# Changes to a minibinder against a Nocardioides tyrosine phosphatase domain protein

The target was the tyrosine specific protein phosphatases domain-containing protein from Nocardioides.

Target sequence: MPLCADPWNEVVPGLFQGGHDVLSQSGSACVVGDEFDLVVSLATRPGYGPSEGVEHVVLRLADAAIDPATGARVDEVAGRVADAVGDGRRVLVRCSGGLNRSGLVVASALVRLGSTPDAAIGAVRAARGPWALTNPGFVAHLRA

Starting binder sequence: QRRRRRSRSRAILIRLDEDDNWLVFQFNDDDDTSILWIKLNPKALEYFRRNYRDGEIIDLDEFYDLVRTLERLNAKDRRSQ

Predicted structure:
């Protein structure tokens, strides 16, 4: 199963997960303009957007073990994502790889919207591939 | 004649975790590091140890080839028990 090459994928209606071009063999930049009402960036890269006027939340998150304080920040941002999606807004959650960090926040938002942790993990993997959400600390956070 | 494409993040570091249960790929990109975590079954771990070293750096093309191979080996073991 190849890694997903798309700049972003819709995980559920209105909620998108993406990355930058770090895993792209084509070299195409994954630049965001005004396609979304809210962009959550868990890693940033100059010139990758979103455009001015688009609501942009930045939470720099390491793709590493997760401590309780970081987990609380993830849950807070996931709540904002869930609320925006519930309001019919188009939301992108991204990091550099588009696999683990963005997967954690997307799955956390899905849990807040009523999914079980396993269903949320499954939805992320269906959209971004089987290697999404492989960070064991992130999976443990979702199941806690 | 094939053209090789250079990527800004083609240097990919491979690490085995403490318990040799997880293969970790680190992708550096300016101020950020992305990580891919792959759980290895015994067959995939044996393949990795025979062909690679902890701490080795590979390029993106080899990364995709390795991941494809590991996916194949991991899948073969799911019903052997």
């Amino acid at each position: 199963m190849p890694l997903c090459a798309d700049p972003w994928n819709e995980v559920v209606p209105g909620l998108f997960q993406g990355g930058h071009d770090v895993l792209s063999q084509s070299g195409s930049a994954c630049v965001v303009g005004d396609e979304f009402d809210l962009v959550v960036s868990l890693a940033t890269r100059p010139g990758y957007g979103p455009s001015e006027g688009v609501e942009h939340v930045v939470l720099r998150l390491a793709d590493a073990a997760i401590d309780p304080a970081t987990g609380a920040r993830v849950d807070e941002v996931a709540g904002r994502v869930a609320d925006a999606v519930g309001d019919g807004r188009r939301v992108l959650v991204r990091c550099s790889g588009g696999l683990n960090r963005s997967g954690l926040v997307v799955a956390s938002a899905l849990v807040r919207l009523g999914s079980t942790p396993d269903a949320a993990i499954g939805a992320v993997r269906a959209a971004r591939g089987p290697w999404a959400l492989t960070n064991p600390g992130f999976v443990a956070h979702l199941r806690a | 004649q094939r053209r090789r494409r250079r990527s800004r993040s083609r240097a990919i570091l491979i690490r085995l975790d403490e318990d040799d249960n997880w293969l970790v790929f680190q992708f550096n990109d300016d101020d950020d590091t992305s990580i891919l975590w792959i759980k290895l079954n015994p067959k995939a771990l044996e393949y990795f140890r025979r062909n690679y070293r902890d701490g080795e750096i590979i390029d993106l093309d080899e990364f995709y080839d390795l991941v494809r191979t590991l996916e194949r080996l991991n899948a073969k073991d799911r019903r052997s028990q």

All structures and effects on binding described here were computational predictions, not measurements.

## I35R

The change I35R, in strand 3 of the binder, gave a large predicted gain over the starting design. Isoleucine had rested against target D63, with its backbone hydrogen bonded to target D63 and N100. Arginine kept those bonds and added one from its side chain to the backbone of D63. This bond, and a positive charge near an acidic residue, may explain the gain. Elsewhere, binder W37 came against D63, while binder R8 lost its salt bridge to target D21, and binder D61 and Y64 lost hydrogen bonds to target Q25 and L23, respectively. This variant became the current lead.

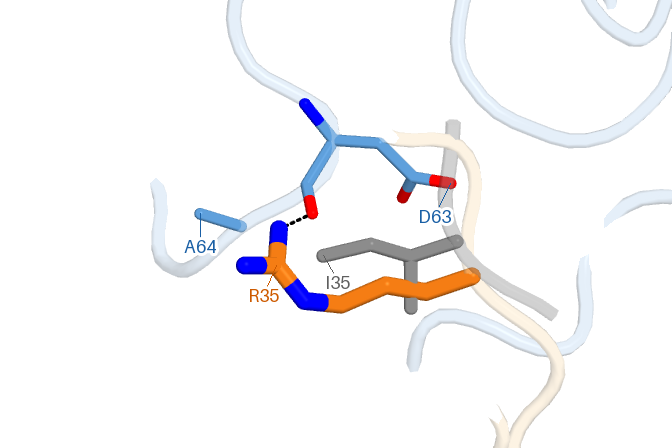
I35R beside target D63 and A64, with the old side chain in gray, the new one in orange and target residues in blue. Only one of the repeated predictions is pictured each time, with dashes for its possible hydrogen bonds; the text follows the consensus of the predictions, so the two can differ.

## R4K and D32L

With R4K and D32L together, the modelled interface deteriorated sharply. Binder loop position 4 had no stable target contact with either side chain. In strand 3, binder D32 had formed a hydrogen bond to target S96 and a salt bridge to target R101. Leucine could make neither and lay against target R60, L61 and A62 instead. The binder shifted, and its D29 lost a salt bridge to target R45. The missing polar contacts were the likelier cause, although the changes were not tested separately.

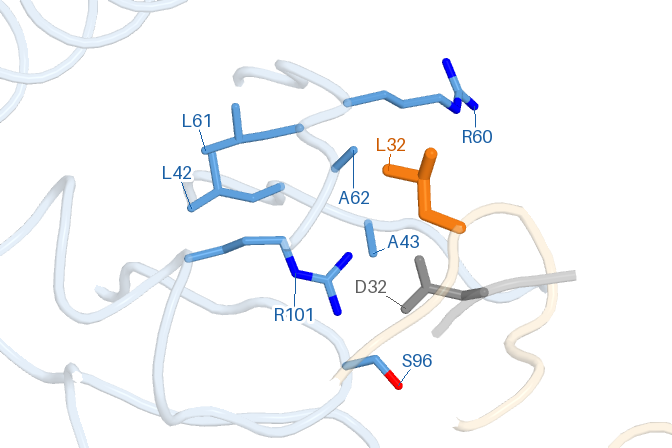
D32L with nearby target residues, including R60, L61, A62, S96 and R101.

## S7L and W37K

A variant carrying S7L and W37K was far less likely to bind, by the model, which could not place it reliably on the target. Binder S7, in a loop, had made no lasting contact. Binder W37, in strand 3, had covered target D63, T134, N135 and P136 and formed a backbone hydrogen bond to T134. Exchanging its broad ring for a flexible, charged chain plausibly removed an anchor, though a contribution from S7L could not be excluded.

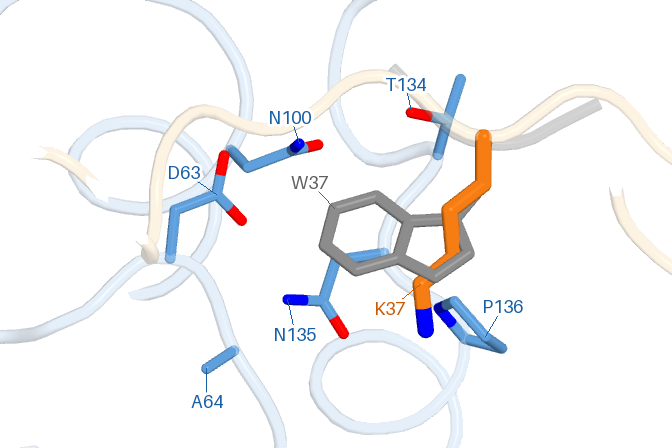
W37K, overlaid on the earlier design's pose, with target D63, A64, N100, T134, N135 and P136.

## S7V and S34T

The pair S7V and S34T was predicted to stabilize the complex. Binder position 7 still had no persistent target contact. In strand 3, serine 34 had hydrogen bonded to target R101 and the backbone of target G97. Threonine kept only the G97 bond but also fitted against target L23 and G97, probably helped by its extra methyl group. The binder moved, bringing its F25, D29 and F63 against target W131, V22 and L3, respectively. Closer packing may explain the result, but neither change was isolated. Both joined I35R in the current lead.

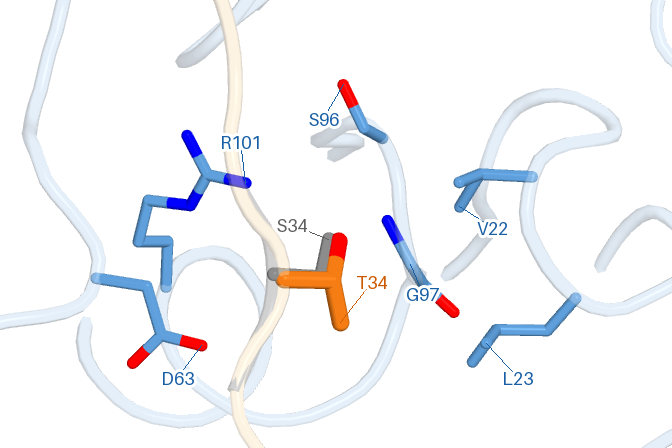
S34T with target V22, L23, D63, S96, G97 and R101.

## F25Y

F25Y, in binder strand 2, produced a large predicted loss. Phenylalanine had leaned on target W131, whereas tyrosine found no regular partner, perhaps because its hydroxyl was poorly accommodated in this nonpolar patch. The binder settled differently, gaining contacts with target M1 and P2 while binder F63 left target L3 and W131.

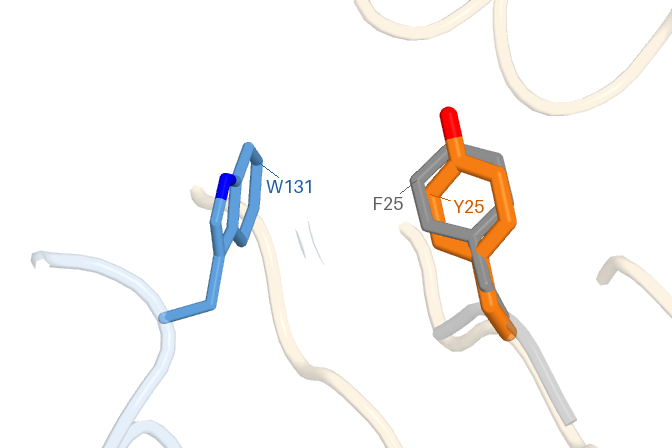
F25Y beside target W131.

## D29T

The modelled interface deteriorated with D29T, also in strand 2. Aspartate had touched target V22 and formed a salt bridge with target R45, and the neutral threonine maintained neither contact. Binder T34 and E71 also lost their hydrogen bonds to the target backbone. The result suggested that a negative charge facing R45 helped hold the binder in position.

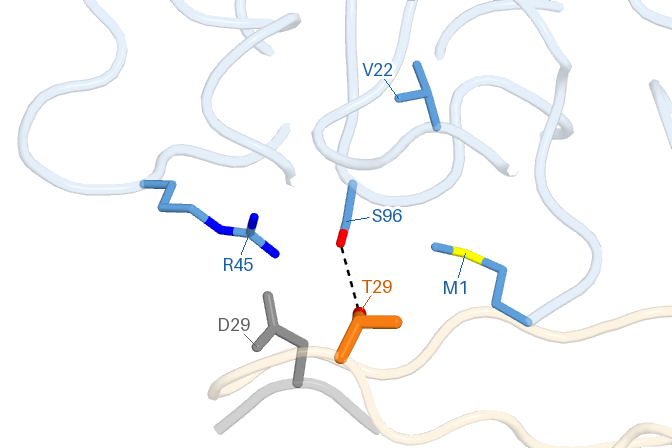
D29T with target M1, V22, R45 and S96.

## D65R

Reversing a charge in binder helix 2 with D65R left predicted binding essentially unchanged. Neither side chain engaged the target consistently, which probably explains the tolerance. The change was not carried forward.

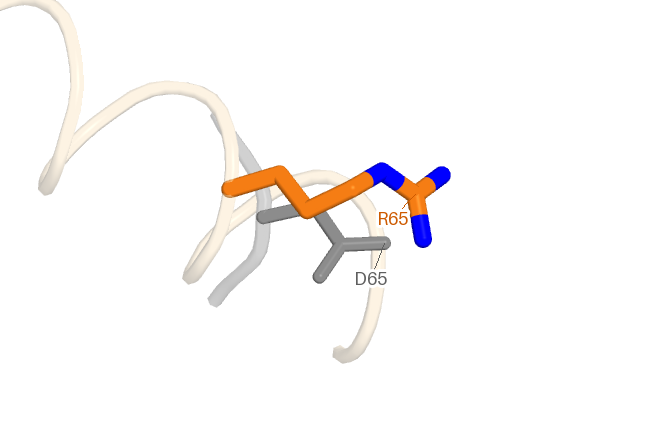
D65R, with no target residue near enough to be drawn.

## R4S

R4S made the design less likely to bind, by the model. Neither arginine nor serine held a target contact at this loop position, so local contacts did not explain the result. The binder nevertheless shifted, separating its F25, F27 and D29 from target W131, L23 and V22, respectively.

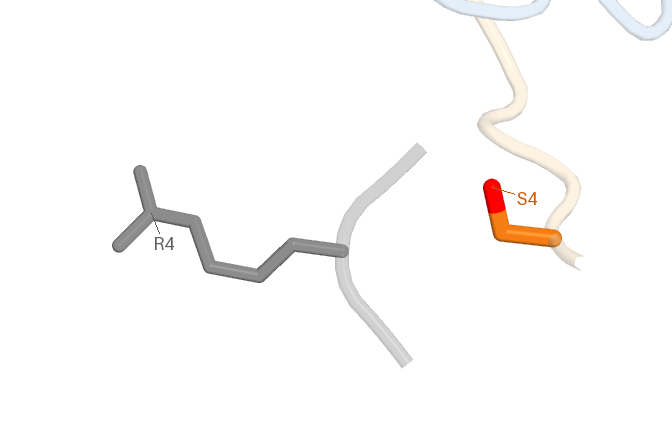
R4S, with the earlier binder overlaid on the new pose and no target residue near enough to be drawn.

## R6P and D29T

Combining R6P with D29T was predicted to destabilize the complex. Binder loop position 6 had no sustained contact before or after. This time threonine 29 stayed against target V22, but the salt bridge to target R45 was again absent, and binder F25 and F63 lost contact with target W131. Because D29T alone had also brought a predicted loss, the missing charge was a plausible shared cause.

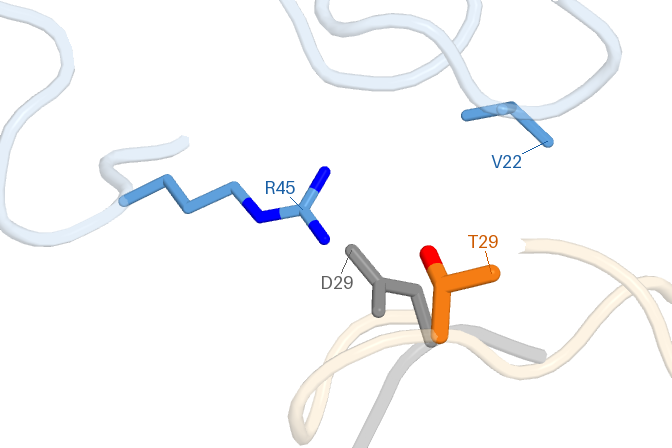
D29T in the variant also carrying R6P, with target V22 and R45.

## L36K

A large predicted loss followed L36K, in binder strand 3. Leucine had packed against target W131, and the lysine variant had no dependable bound arrangement. A charged amine is costly to bury, and it probably disrupted the hydrophobic cluster around that tryptophan.

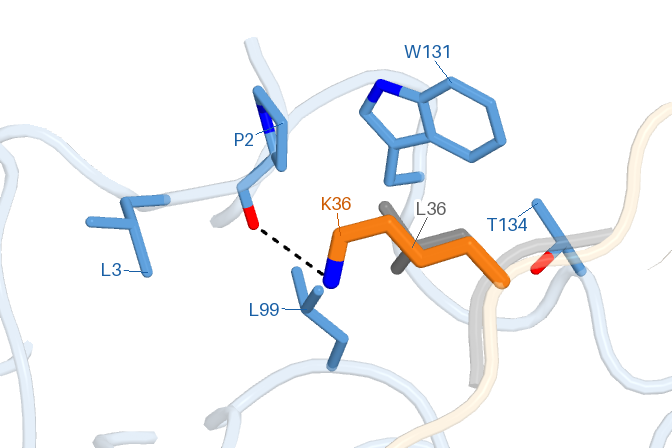
L36K with target P2, L3, L99, W131 and T134.

## W37Q

W37Q was predicted to destabilize the complex greatly. Glutamine preserved the backbone bond to target T134 and the packing against T134 and N135, and it added hydrogen bonds to target N100, T134 and the N135 backbone. However, it lacked tryptophan's contacts with target D63 and P136, and binder W22 also left P136 as the pose changed. Extra hydrogen bonds apparently could not replace a large aromatic surface, a reading consistent with the earlier variant containing W37K.

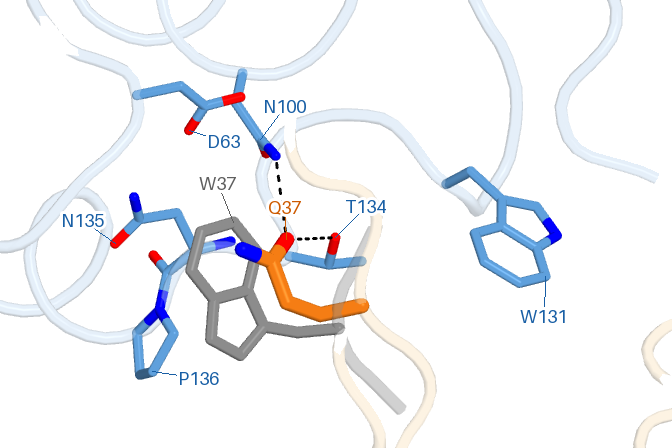
W37Q with target D63, N100, W131, T134, N135 and P136.

## R35F

With R35F, the modelled interface deteriorated markedly. Phenylalanine retained the backbone bonds to target D63 and N100 and lay against D63, but it could not supply arginine's side-chain hydrogen bond. Binder F25 and F63 also lost target W131, although binder E71 gained contact with it. A nonpolar ring appeared to suit the acidic D63 site less well than arginine.

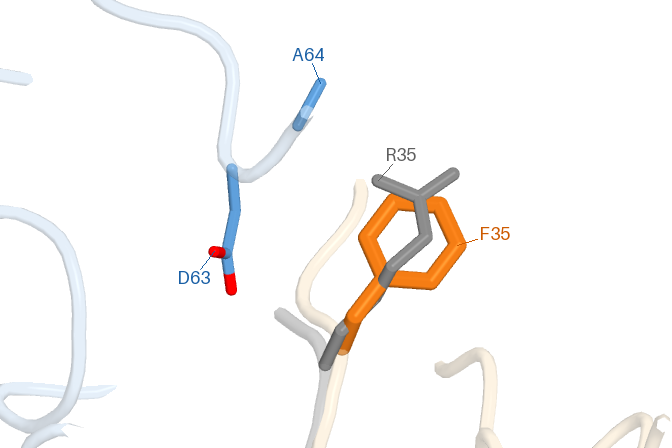
R35F beside target D63 and A64.

## I38R

By the model, the I38R variant was much less likely to bind. Isoleucine 38, in binder strand 3, had sat against target W131, and with arginine there the binder could not be positioned with confidence. As with L36K, the likely problem was a charge replacing a hydrophobic neighbor of W131.

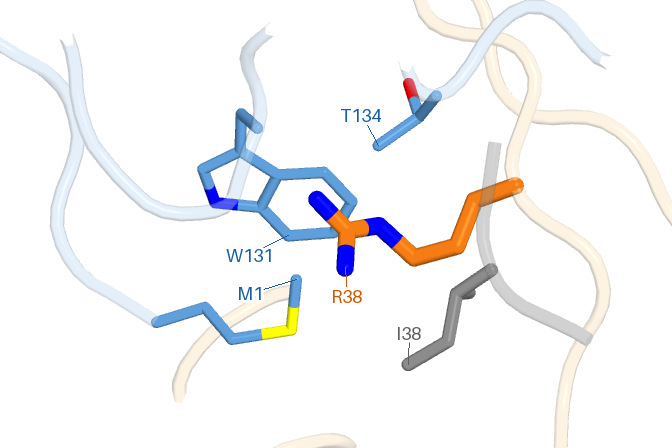
I38R, overlaid on the earlier design's pose, with target M1, W131 and T134.

## R6P and Y64E

Together, R6P and Y64E brought neither a clear predicted gain nor a loss. Binder position 6 again had no stable partner, while glutamate 64, in helix 2, gave up tyrosine's contact with target L3. That contact seemed dispensable, unless the two changes offset each other. The current lead was retained.

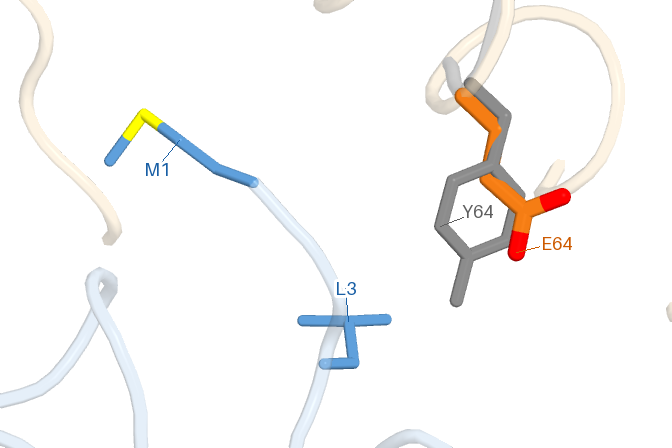
Y64E with target M1 and L3.

## R35I

Restoring the starting residue through R35I caused a large predicted loss. The backbone bonds to target D63 and N100 persisted, but simple packing on D63 replaced the side-chain hydrogen bond. Binder T34 lost its bond to target G97, and binder F63 moved from target L3 and W131 to P2. Together with I35R and R35F, this supported a preference for arginine over hydrophobic side chains here.

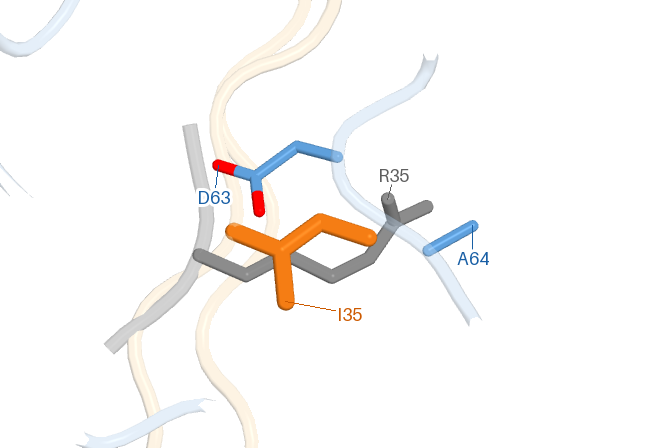
R35I beside target D63 and A64.

## T33V

The modelled interface was about as favorable with T33V as without it. Threonine 33, in binder strand 3, had only grazed target D63 and R101, while valine formed a backbone hydrogen bond to R101. Neither side chain appeared to contribute much, and the change was not kept.

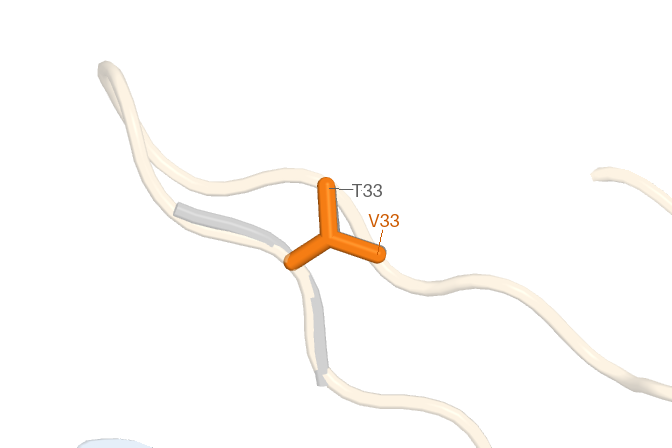
T33V, with no target residue near enough to be drawn.

## The design carrying S7V, S34T and I35R

The best design overall combined S7V, S34T and I35R. Its interface was modelled with confidence and represented a large predicted gain over the start.

Final binder sequence: QRRRRRVRSRAILIRLDEDDNWLVFQFNDDDDTTRLWIKLNPKALEYFRRNYRDGEIIDLDEFYDLVRTLERLNAKDRRSQ

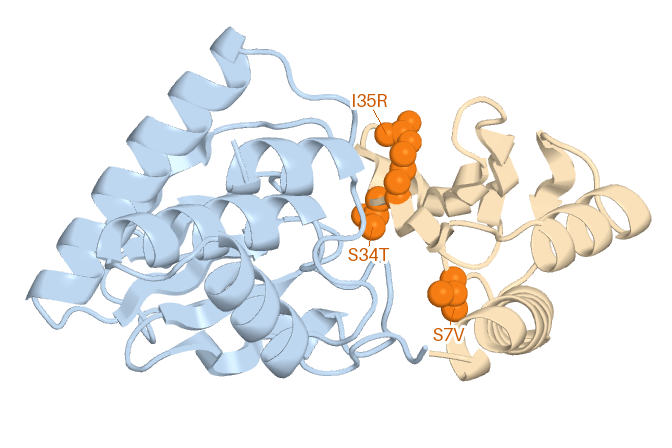
The whole final complex, with the target in pale blue, the binder in pale orange and the side chains changed by S7V, S34T and I35R as orange spheres.

The predictions favored a binder whose strand 3 carried the interface, with backbone hydrogen bonds to target D63, N100 and T134. On that strand they preferred arginine at 35, reaching the backbone of target D63, and tryptophan at 37, spread across target T134 to P136. Threonine at 34, against target L23 and G97, was favored in combination with valine at 7. Target W131 was best surrounded by nonpolar side chains, notably binder F25, L36 and I38, with binder F63 and V67 also in contact but untested. Aspartate was preferred at binder position 29, facing target R45, and probably at 32, facing target S96 and R101.

The predictions argued against placing a positive charge at binder position 36 or 38, adding a hydroxyl at 25, removing either aspartate, making 35 hydrophobic or trading the ring at 37 for a polar chain. Binder positions 33, 64 and 65 tolerated the changes tried, but R4S showed that a residue without a lasting target contact could still affect predicted binding.